User: The site on this YolD-like protein mixes oily side chains with acids and arginines, so a binder has to cover the former while satisfying the charges. How does this antibody Fv approach that?

Target: MAKAKVAKRPTRDEFELEELGNQLVDAKNEDSEILLTVWGRSEQVRGVIVNMDSRTRLVHVQDAEVLNKVPFMDIMRVDYPRD

Starting design: VH: EVKLLESGGGLVQPGGSQKLSCAASGFSILDYFMSWVRQAPGKGLEWIGEIFPLFQEYNYTPSLKDKFIISRDNAKNTLYLQMSKVRSEDTALYYCARDEDNAMAYWGQGTTLTVSS VL: DIVMTQAAFSNPVTLGTSASISCRSSKSLIDSDGNVLLYWYLQKPGQSPQLLIYQLSNRASGVPDRFSSSGSGTDFTLRISRVEAEDVGVYYCAQLLGNYWTFGGGTKLEIK

The two are predicted to dock like this:
Amino acid sequence: MAKAKVAKRPTRDEFELEELGNQLVDAKNEDSEILLTVWGRSEQVRGVIVNMDSRTRLVHVQDAEVLNKVPFMDIMRVDYPRD
Amino acid sequence: EVKLLESGGGLVQPGGSQKLSCAASGFSILDYFMSWVRQAPGKGLEWIGEIFPLFQEYNYTPSLKDKFIISRDNAKNTLYLQMSKVRSEDTALYYCARDEDNAMAYWGQGTTLTVSS
Amino acid sequence: DIVMTQAAFSNPVTLGTSASISCRSSKSLIDSDGNVLLYWYLQKPGQSPQLLIYQLSNRASGVPDRFSSSGSGTDFTLRISRVEAEDVGVYYCAQLLGNYWTFGGGTKLEIK
Repeated sequence: MAKAKVAKRPTRDEFELEELGNQLVDAKNEDSEILLTVWGRSEQVRGVIVNMDSRTRLVHVQDAEVLNKVPFMDIMRVDYPRD
Repeated sequence: EVKLLESGGGLVQPGGSQKLSCAASGFSILDYFMSWVRQAPGKGLEWIGEIFPLFQEYNYTPSLKDKFIISRDNAKNTLYLQMSKVRSEDTALYYCARDEDNAMAYWGQGTTLTVSS
Repeated sequence: DIVMTQAAFSNPVTLGTSASISCRSSKSLIDSDGNVLLYWYLQKPGQSPQLLIYQLSNRASGVPDRFSSSGSGTDFTLRISRVEAEDVGVYYCAQLLGNYWTFGGGTKLEIK
């Protein structure tokens, strides 16, 4: 049985978290396609934000038929895809 | 220690505007639903609305949406309630509350707004 | 809107006996996950409201086990066993299913 990694997610202050929130809200409002760098995942999450669920703090990213639900606190960086 | 302190009440003239404040300490308002609730003299509780600052989400009691604007200043860790065109029916004790796990678990002591008749 | 209905007064009770406070919602409060989004708040005389019960039957921190809450999707009861003088106040039911809170009108607990 493989053990889960116990590496700690980097701590970010309130200013950094607010800026991340603003980036995600802006991307959602613009229907922008984005690339998310996600803590603990080797692959970026790509798609359009279709929901930001405040109750669960999950960001819902739609890529064609696939819906990815990403915890806000695991999102390390937001990029915009280049073609 | 979680603390919520409402202020900005007092006496206002009908038709005027007022802005109430809720200063939070012991936690950051950024990552919590924060609510305003009012209570007219001798009446029950009436929820006005809420904000979740991190996702910029605002929810209001539909019948009150045109009268109230909730805002915040994250740097001051302060929630605001802006009222316009106040009437005697807006006379009430105004509370702010912090949501925790979908329940308003922490309440301030309230600030009283009195609209002269 | 989801309307929460309560009688304004409970049946008066003798100290040390049980009291029941009823609440009815205009719609089922069961969410898609099966949680029942029914809440109880107590406002003691001259005090701010305090959370008693969340999500139908869970007691908030510091609330004695003589407080309990049960119900169906639309009909709810708060039961207080061994009523004490400090239990005097107004009990509000509330709901959060529709992404905004609505309160019942409040039920005043009366002691004989």

Reply: Mainly through its heavy chain. In CDR-H1, Ser28 and Leu30 meet a target helix around Glu14, Leu17 and Glu18. In CDR-H2, Phe52, Leu54 and Phe55 cover target Phe72 and the stretch from Met52 to Arg57. Numbering runs sequentially along each chain. All structures here, and all verdicts on whether binding rises, falls or holds, come from computation rather than measurement.

User: What happens with heavy D31Y and F52H? The Asp31 backbone hydrogen-bonds to target Arg57, and Phe52 lies against target Ser54 and Arg57.

Reply: The pair is predicted to impair binding severely, and no reliable complex emerges. Tyrosine adds bulk and removes a charge, while histidine makes a contact ring smaller and more polar. Either could be responsible.

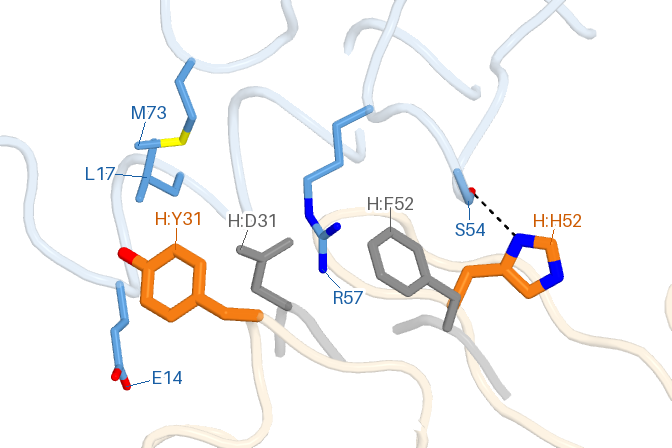
Heavy D31Y and F52H near target Glu14, Leu17, Ser54 and Arg57, with old side chains gray, new ones orange and target residues blue. In every panel, a dashed line is a polar contact in that particular model; some don't hold up in repeat predictions, and the text doesn't count them.

User: Take heavy L30F, F52L and E57N with light L96R. On the target, Leu30 touches Glu14, Leu17 and Glu18, Phe52 meets Ser54 and Arg57, Glu57 hydrogen-bonds to Ser54, and light Leu96 grazes Arg55.

Reply: Predicted affinity is far lower, with the binding position uncertain. Several contacts change shape at once, and the new arginine might repel target Arg55.

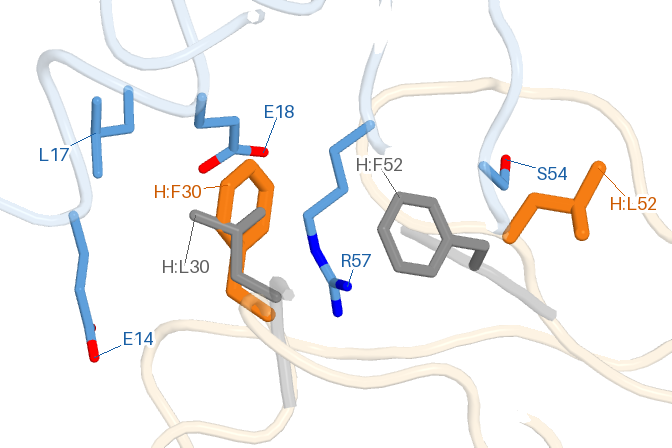
Heavy L30F and F52L, overlaid on the earlier pose, near target Glu14, Leu17, Glu18, Ser54 and Arg57.

User: And heavy F55S with E57L? Phe55 touches target Met52, Asp53, Ser54, Arg57 and Phe72, while Glu57 bonds to target Ser54.

Reply: The modelled interaction gets much weaker, and the antibody finds no convincing placement. Serine cannot fill a ring's space and leucine's side chain cannot hydrogen-bond, so both may contribute.

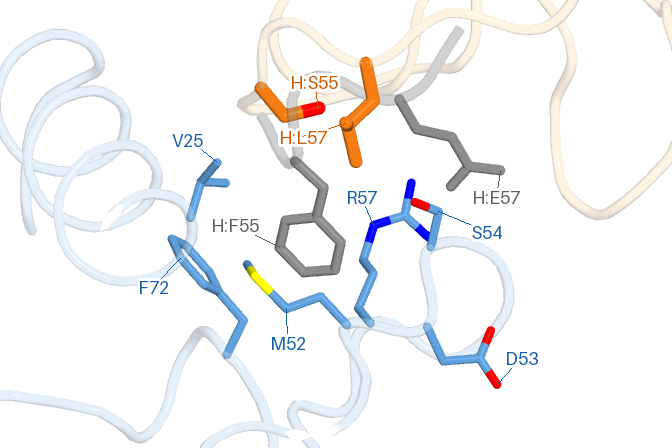
Heavy F55S and E57L, overlaid on the earlier pose, near target Met52, Ser54, Arg57 and Phe72.

User: How about heavy L30V, F55D and N102Y with light L96Y? Leu30 sits on the target helix, Phe55 on the Met52 and Phe72 patch, and the other two brush target Arg55.

Reply: This is expected to reduce affinity sharply, leaving no dependable pose. Aspartate on an oily patch is a plausible cause, though the other mutations cannot be cleared.

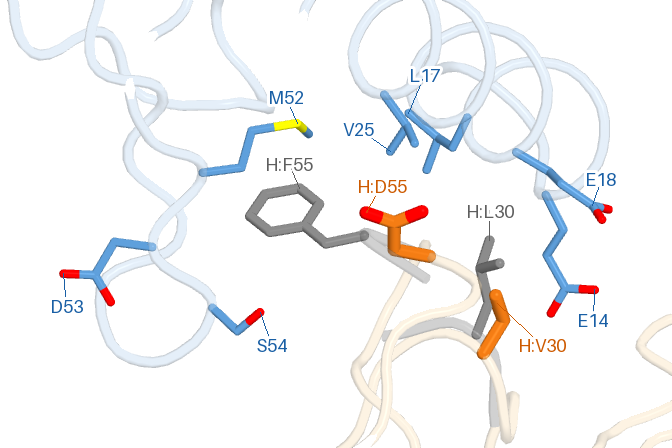
Heavy F55D and L30V, overlaid on the earlier pose, near target Leu17, Glu18, Met52 and Ser54.

User: What of heavy S28T and Y58I? Ser28 touches and hydrogen-bonds to target Glu14, and Tyr58 has no lasting target contact.

Reply: Predicted affinity is higher, and this design becomes the incumbent, the best so far and the base for further mutations. Thr28 keeps both interactions with Glu14, and Ile58 makes no steady contact. These branched side chains might settle the loops, but the contacts do not explain the gain.

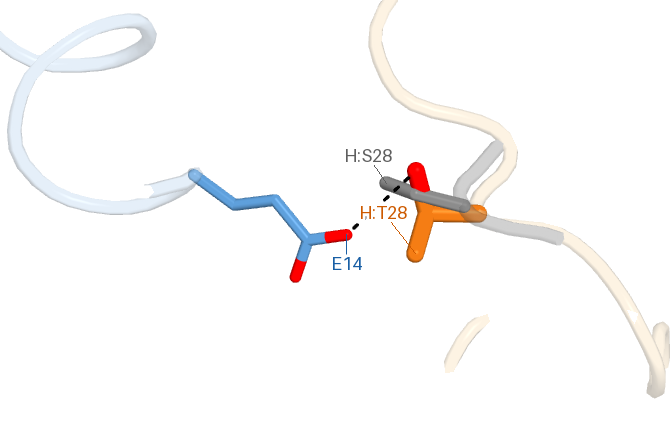
Heavy S28T beside target Glu14.

User: Suppose light CDR-L3 takes L96W, G98A, N99L and Y100M. Leu96 skims target Arg55, and the others have no stable contact.

Reply: That is predicted to impair binding greatly. Light Trp96 and Leu99 both rest against Arg55, but the antibody shifts. Heavy Phe55 gains target Gly21 and loses Asp53, heavy Leu30 loses target Glu18, and heavy Phe52 loses target Arg57. The added bulk may lever the heavy chain out of its fit.

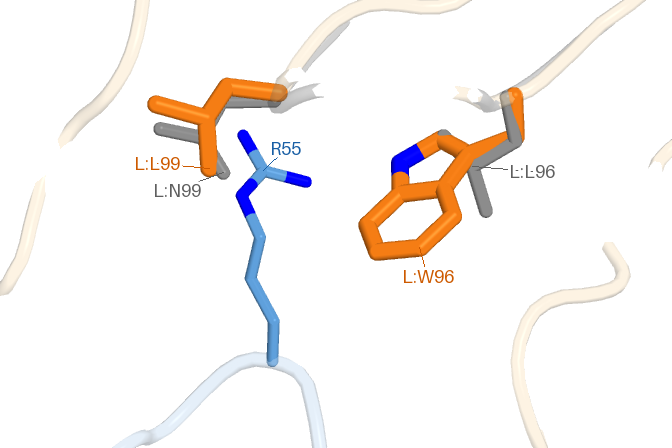
Light N99L and L96W beside target Arg55, with the old binder overlaid on the new pose.

User: What about heavy F33Y and L54Q? Phe33 lies against target Ser54 and Arg55, and Leu54 against target Phe72.

Reply: Predicted affinity falls a long way, and the complex cannot be placed with confidence. Both mutations add polar groups to nonpolar contacts, where shedding water may cost more than they repay.

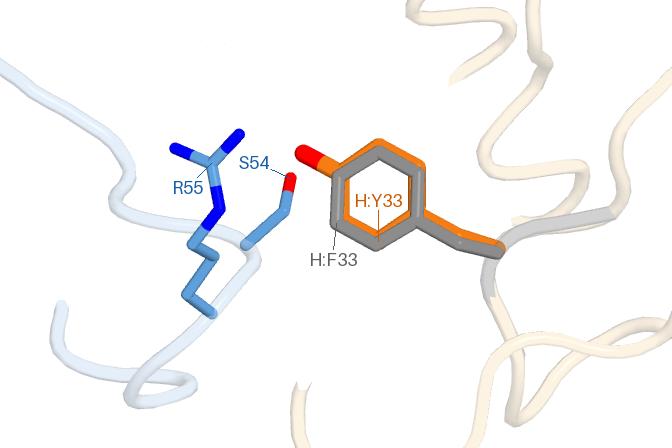
Heavy F33Y, overlaid on the earlier pose, beside target Ser54 and Arg55.

User: Does heavy D99S matter? Asp99, in CDR-H3, has no steady target contact.

Reply: Predicted affinity is about the same, and the incumbent stays. Ser99 also makes no lasting contact, so the acid seems dispensable in this design.

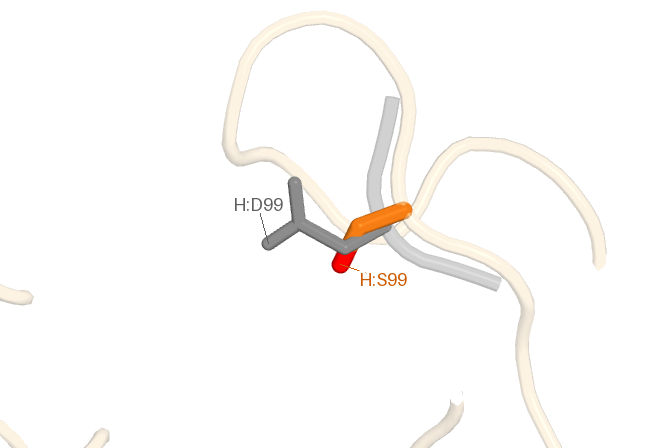
Heavy D99S, with no target residue close enough to draw.

User: And heavy F52H alone, replacing the ring against target Ser54 and Arg57?

Reply: By itself it is expected to reduce affinity drastically, with no trustworthy pose. The site probably needs phenylalanine's larger, nonpolar face. F52H could therefore account for the first design's loss, which leaves D31Y unjudged.

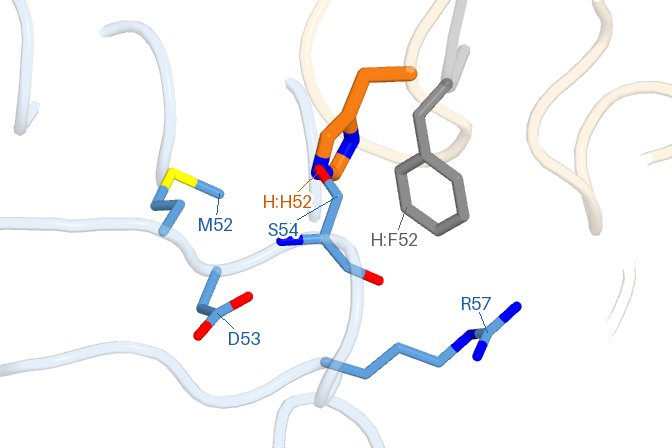
Heavy F52H, overlaid on the earlier pose, near target Met52, Asp53, Ser54 and Arg57.

User: Consider heavy L30R and D31E. Leu30 touches target Glu14, Leu17 and Glu18, and Asp31 bonds through its backbone to target Arg57.

Reply: The modelled interaction gets far weaker. Arg30 forms a salt bridge with Glu14 and still touches Glu18, but loses Leu17, while Glu31 keeps the backbone bond. An exposed salt bridge may be a poor trade for hydrophobic contact, although D31E could share the blame.

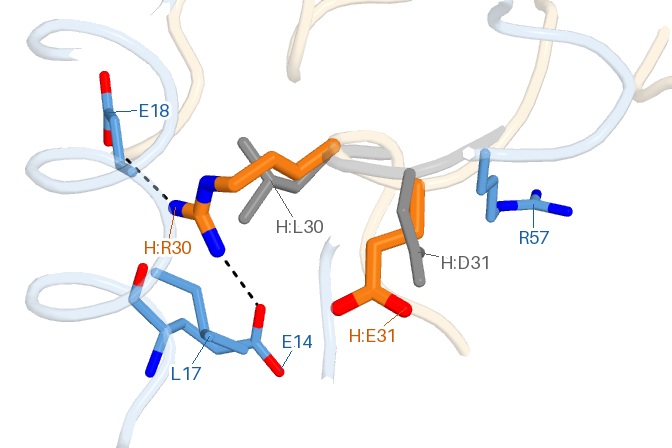
Heavy L30R and D31E near target Glu14, Leu17, Glu18 and Arg57.

User: What do heavy T28H, L30F, F55M and E57P do? On the target, Thr28 bonds to Glu14, Leu30 lies along the helix, Phe55 covers the Met52 and Phe72 patch, and Glu57 bonds to Ser54.

Reply: Together they are predicted to impair binding badly, and no arrangement is credible. Methionine lacks a flat ring and proline may distort CDR-H2, but the effects cannot be separated.

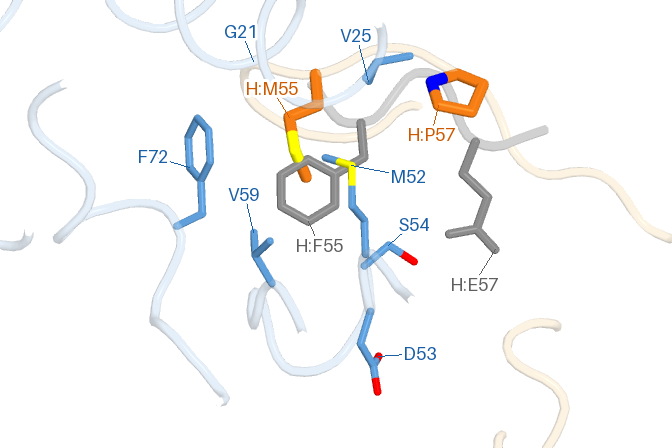
Heavy F55M and E57P near target Met52, Ser54, Val59 and Phe72.

User: What about light Y100K? Tyr100 has no persistent contact with the target.

Reply: It is expected to enhance affinity, and the design becomes the incumbent. Lys100 makes no steady contact either, so the contacts offer no explanation. An indirect effect on CDR-L3 is possible.

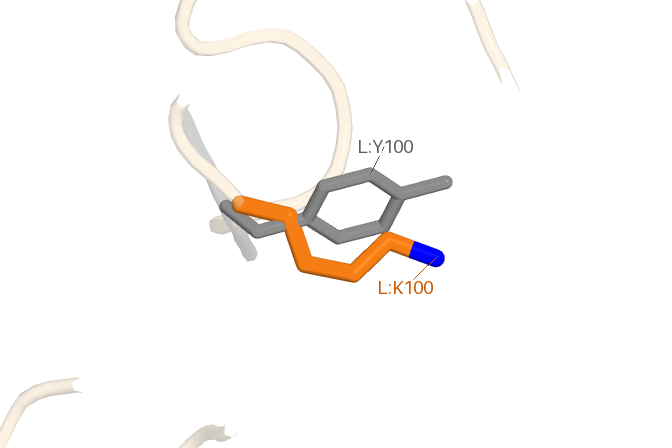
Light Y100K, with no target residue within drawing range.

User: Take heavy L30N, L54I and F55L with light N99S. On the target, Leu30 meets the helix, Leu54 touches Phe72, Phe55 spans Met52, Phe72 and their neighbours, and light Asn99 brushes Arg55.

Reply: Predicted affinity is much lower, and the docking is unreliable. Asparagine removes an oily contact, while isoleucine and leucine reshape others, which together may loosen the fit.

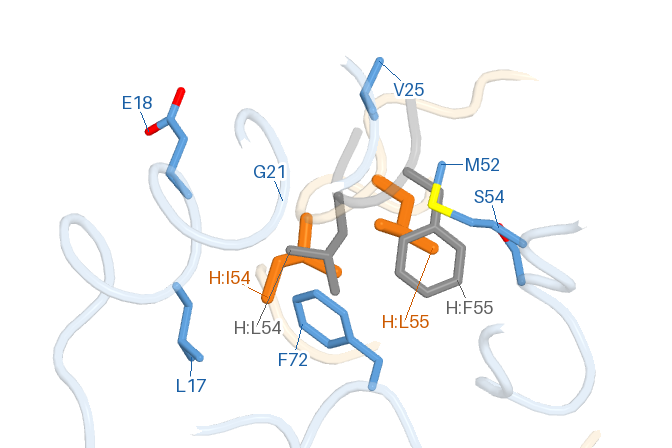
Heavy F55L and L54I near target Leu17, Gly21, Met52 and Phe72.

User: And heavy D31G, F52D, F55L and E57D? Asp31 bonds to target Arg57, Glu57 bonds to target Ser54, and both rings touch those two residues.

Reply: The modelled interaction weakens greatly, with no well-defined complex. Losing both rings is a likely reason, and the shorter Asp57 may not reach Ser54.

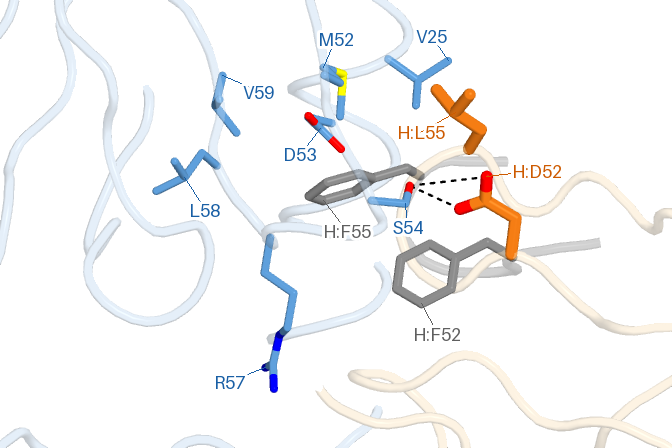
Heavy F55L and F52D near target Met52, Asp53, Ser54 and Arg57.

User: How do heavy D31N, Y32V and N102D fare with light D31N? Heavy Asp31 has its backbone bond to target Arg57, which Tyr32 grazes. Asn102 now hydrogen-bonds to target Arg55, and light Asp31 has no steady contact.

Reply: The set is predicted to improve binding and becomes the incumbent. Heavy Asp102 forms a salt bridge with Arg55, and light Leu96 settles against that arginine. Heavy Asn31 keeps the backbone bond, Val32 still grazes Arg57, and light Asn31 has no lasting contact. The new charge pair is an appealing explanation, but no design isolates it.

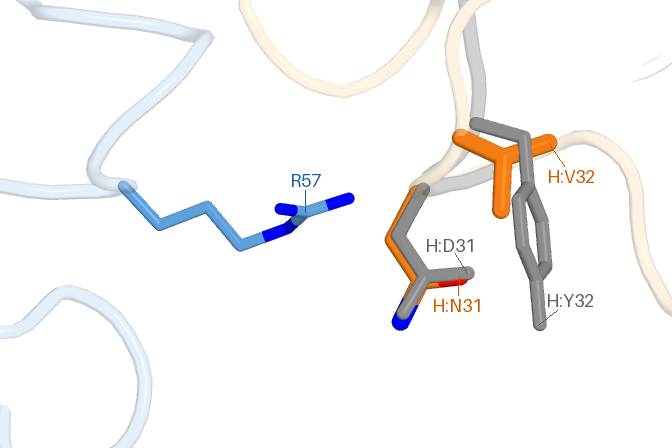
Heavy D31N and Y32V beside target Arg57.

User: What does heavy F55L do alone? Phe55 still touches target Met52, Asp53, Ser54, Arg57 and Phe72.

Reply: It is expected to reduce affinity. Leu55 keeps Met52 and Phe72 but loses the rest. Heavy Phe52 picks up target Phe72, and heavy Leu54 reaches target Leu17 and Gly21, apparently without making up the loss. Being oily seems insufficient here, probably because the ring's breadth lets it reach the polar neighbours too.

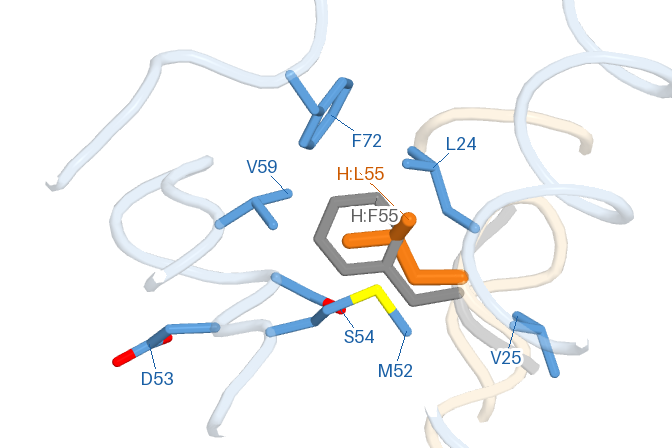
Heavy F55L near target Val25, Met52, Asp53, Ser54 and Phe72.

User: And heavy D99E? In the incumbent, Asp99 forms a salt bridge with target Arg55.

Reply: The modelled interaction is essentially unchanged, so Asp99 stays. Glu99 makes the same bridge, suggesting that the flexible arginine accommodates either length of acid.

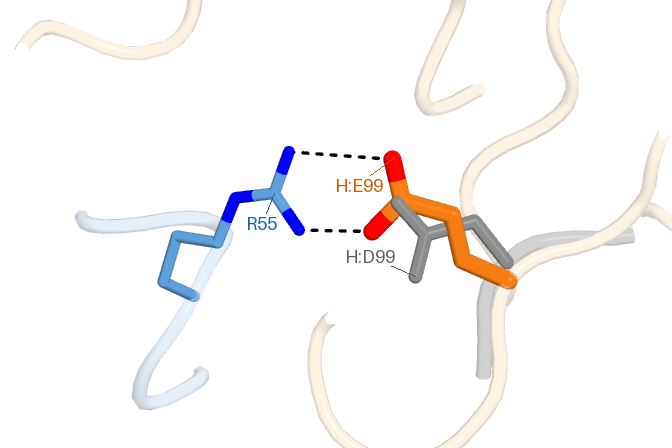
Heavy D99E beside target Arg55.

User: What about heavy V32W, F52Y, F55S and Q56W? On the target, Val32 grazes Arg57, both phenylalanines meet Ser54 and Arg57, with Phe55 also covering Met52 and Phe72, and Gln56 bonds to Asn22 and touches Val25.

Reply: Predicted affinity drops steeply, and no pose is dependable. Serine again removes the ring at 55, and the tryptophans may crowd the interface. F52Y cannot be judged separately.

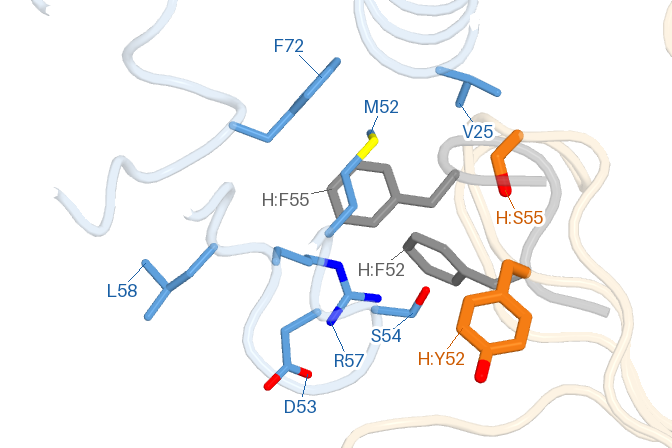
Heavy F55S and F52Y, overlaid on the earlier pose, near target Met52, Ser54, Arg57 and Phe72.

User: Which design is best overall?

Reply: The one carrying heavy S28T, D31N, Y32V, Y58I and N102D with light D31N and Y100K. Its predicted affinity is far higher than the starting design's, and its interface is modelled with confidence.

Final design: VH: EVKLLESGGGLVQPGGSQKLSCAASGFTILNVFMSWVRQAPGKGLEWIGEIFPLFQEINYTPSLKDKFIISRDNAKNTLYLQMSKVRSEDTALYYCARDEDDAMAYWGQGTTLTVSS VL: DIVMTQAAFSNPVTLGTSASISCRSSKSLINSDGNVLLYWYLQKPGQSPQLLIYQLSNRASGVPDRFSSSGSGTDFTLRISRVEAEDVGVYYCAQLLGNKWTFGGGTKLEIK

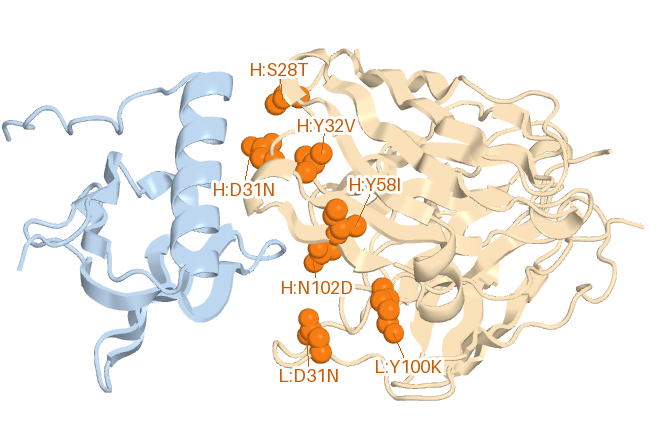
The final complex, with the target pale blue, the binder pale orange and side chains that differ from the start as orange spheres.

User: So what does this target want from a binder?

Reply: The predictions favor phenylalanine at heavy 52, against target Ser54 and Arg57, and at heavy 55, reaching across to target Met52 and Phe72. Single mutations support both. They also favor keeping heavy Leu30 on target Leu17, Leu54 on target Phe72, Phe33 on target Ser54 and Arg55, and Glu57 bonded to target Ser54, though these were only changed in combinations.

Around that core, the favored design offers polar partners. Heavy Glu50, Asp99 and Asp102 form salt bridges with target Arg55, which light Asn99 hydrogen-bonds and light Leu96 touches. Glutamate serves about equally well at heavy 99. Heavy Gln56 and Asn74 bond to target Asn22 and Glu18, a small Thr28 rests on target Glu14, and heavy 31 holds target Arg57 through its backbone.

The predictions argue against shrinking either key ring and, less directly, against putting polar groups in the oily contacts or crowding target Arg55 with bulky light-chain residues. Each predicted gain leaves the hydrophobic core intact and changes residues around it.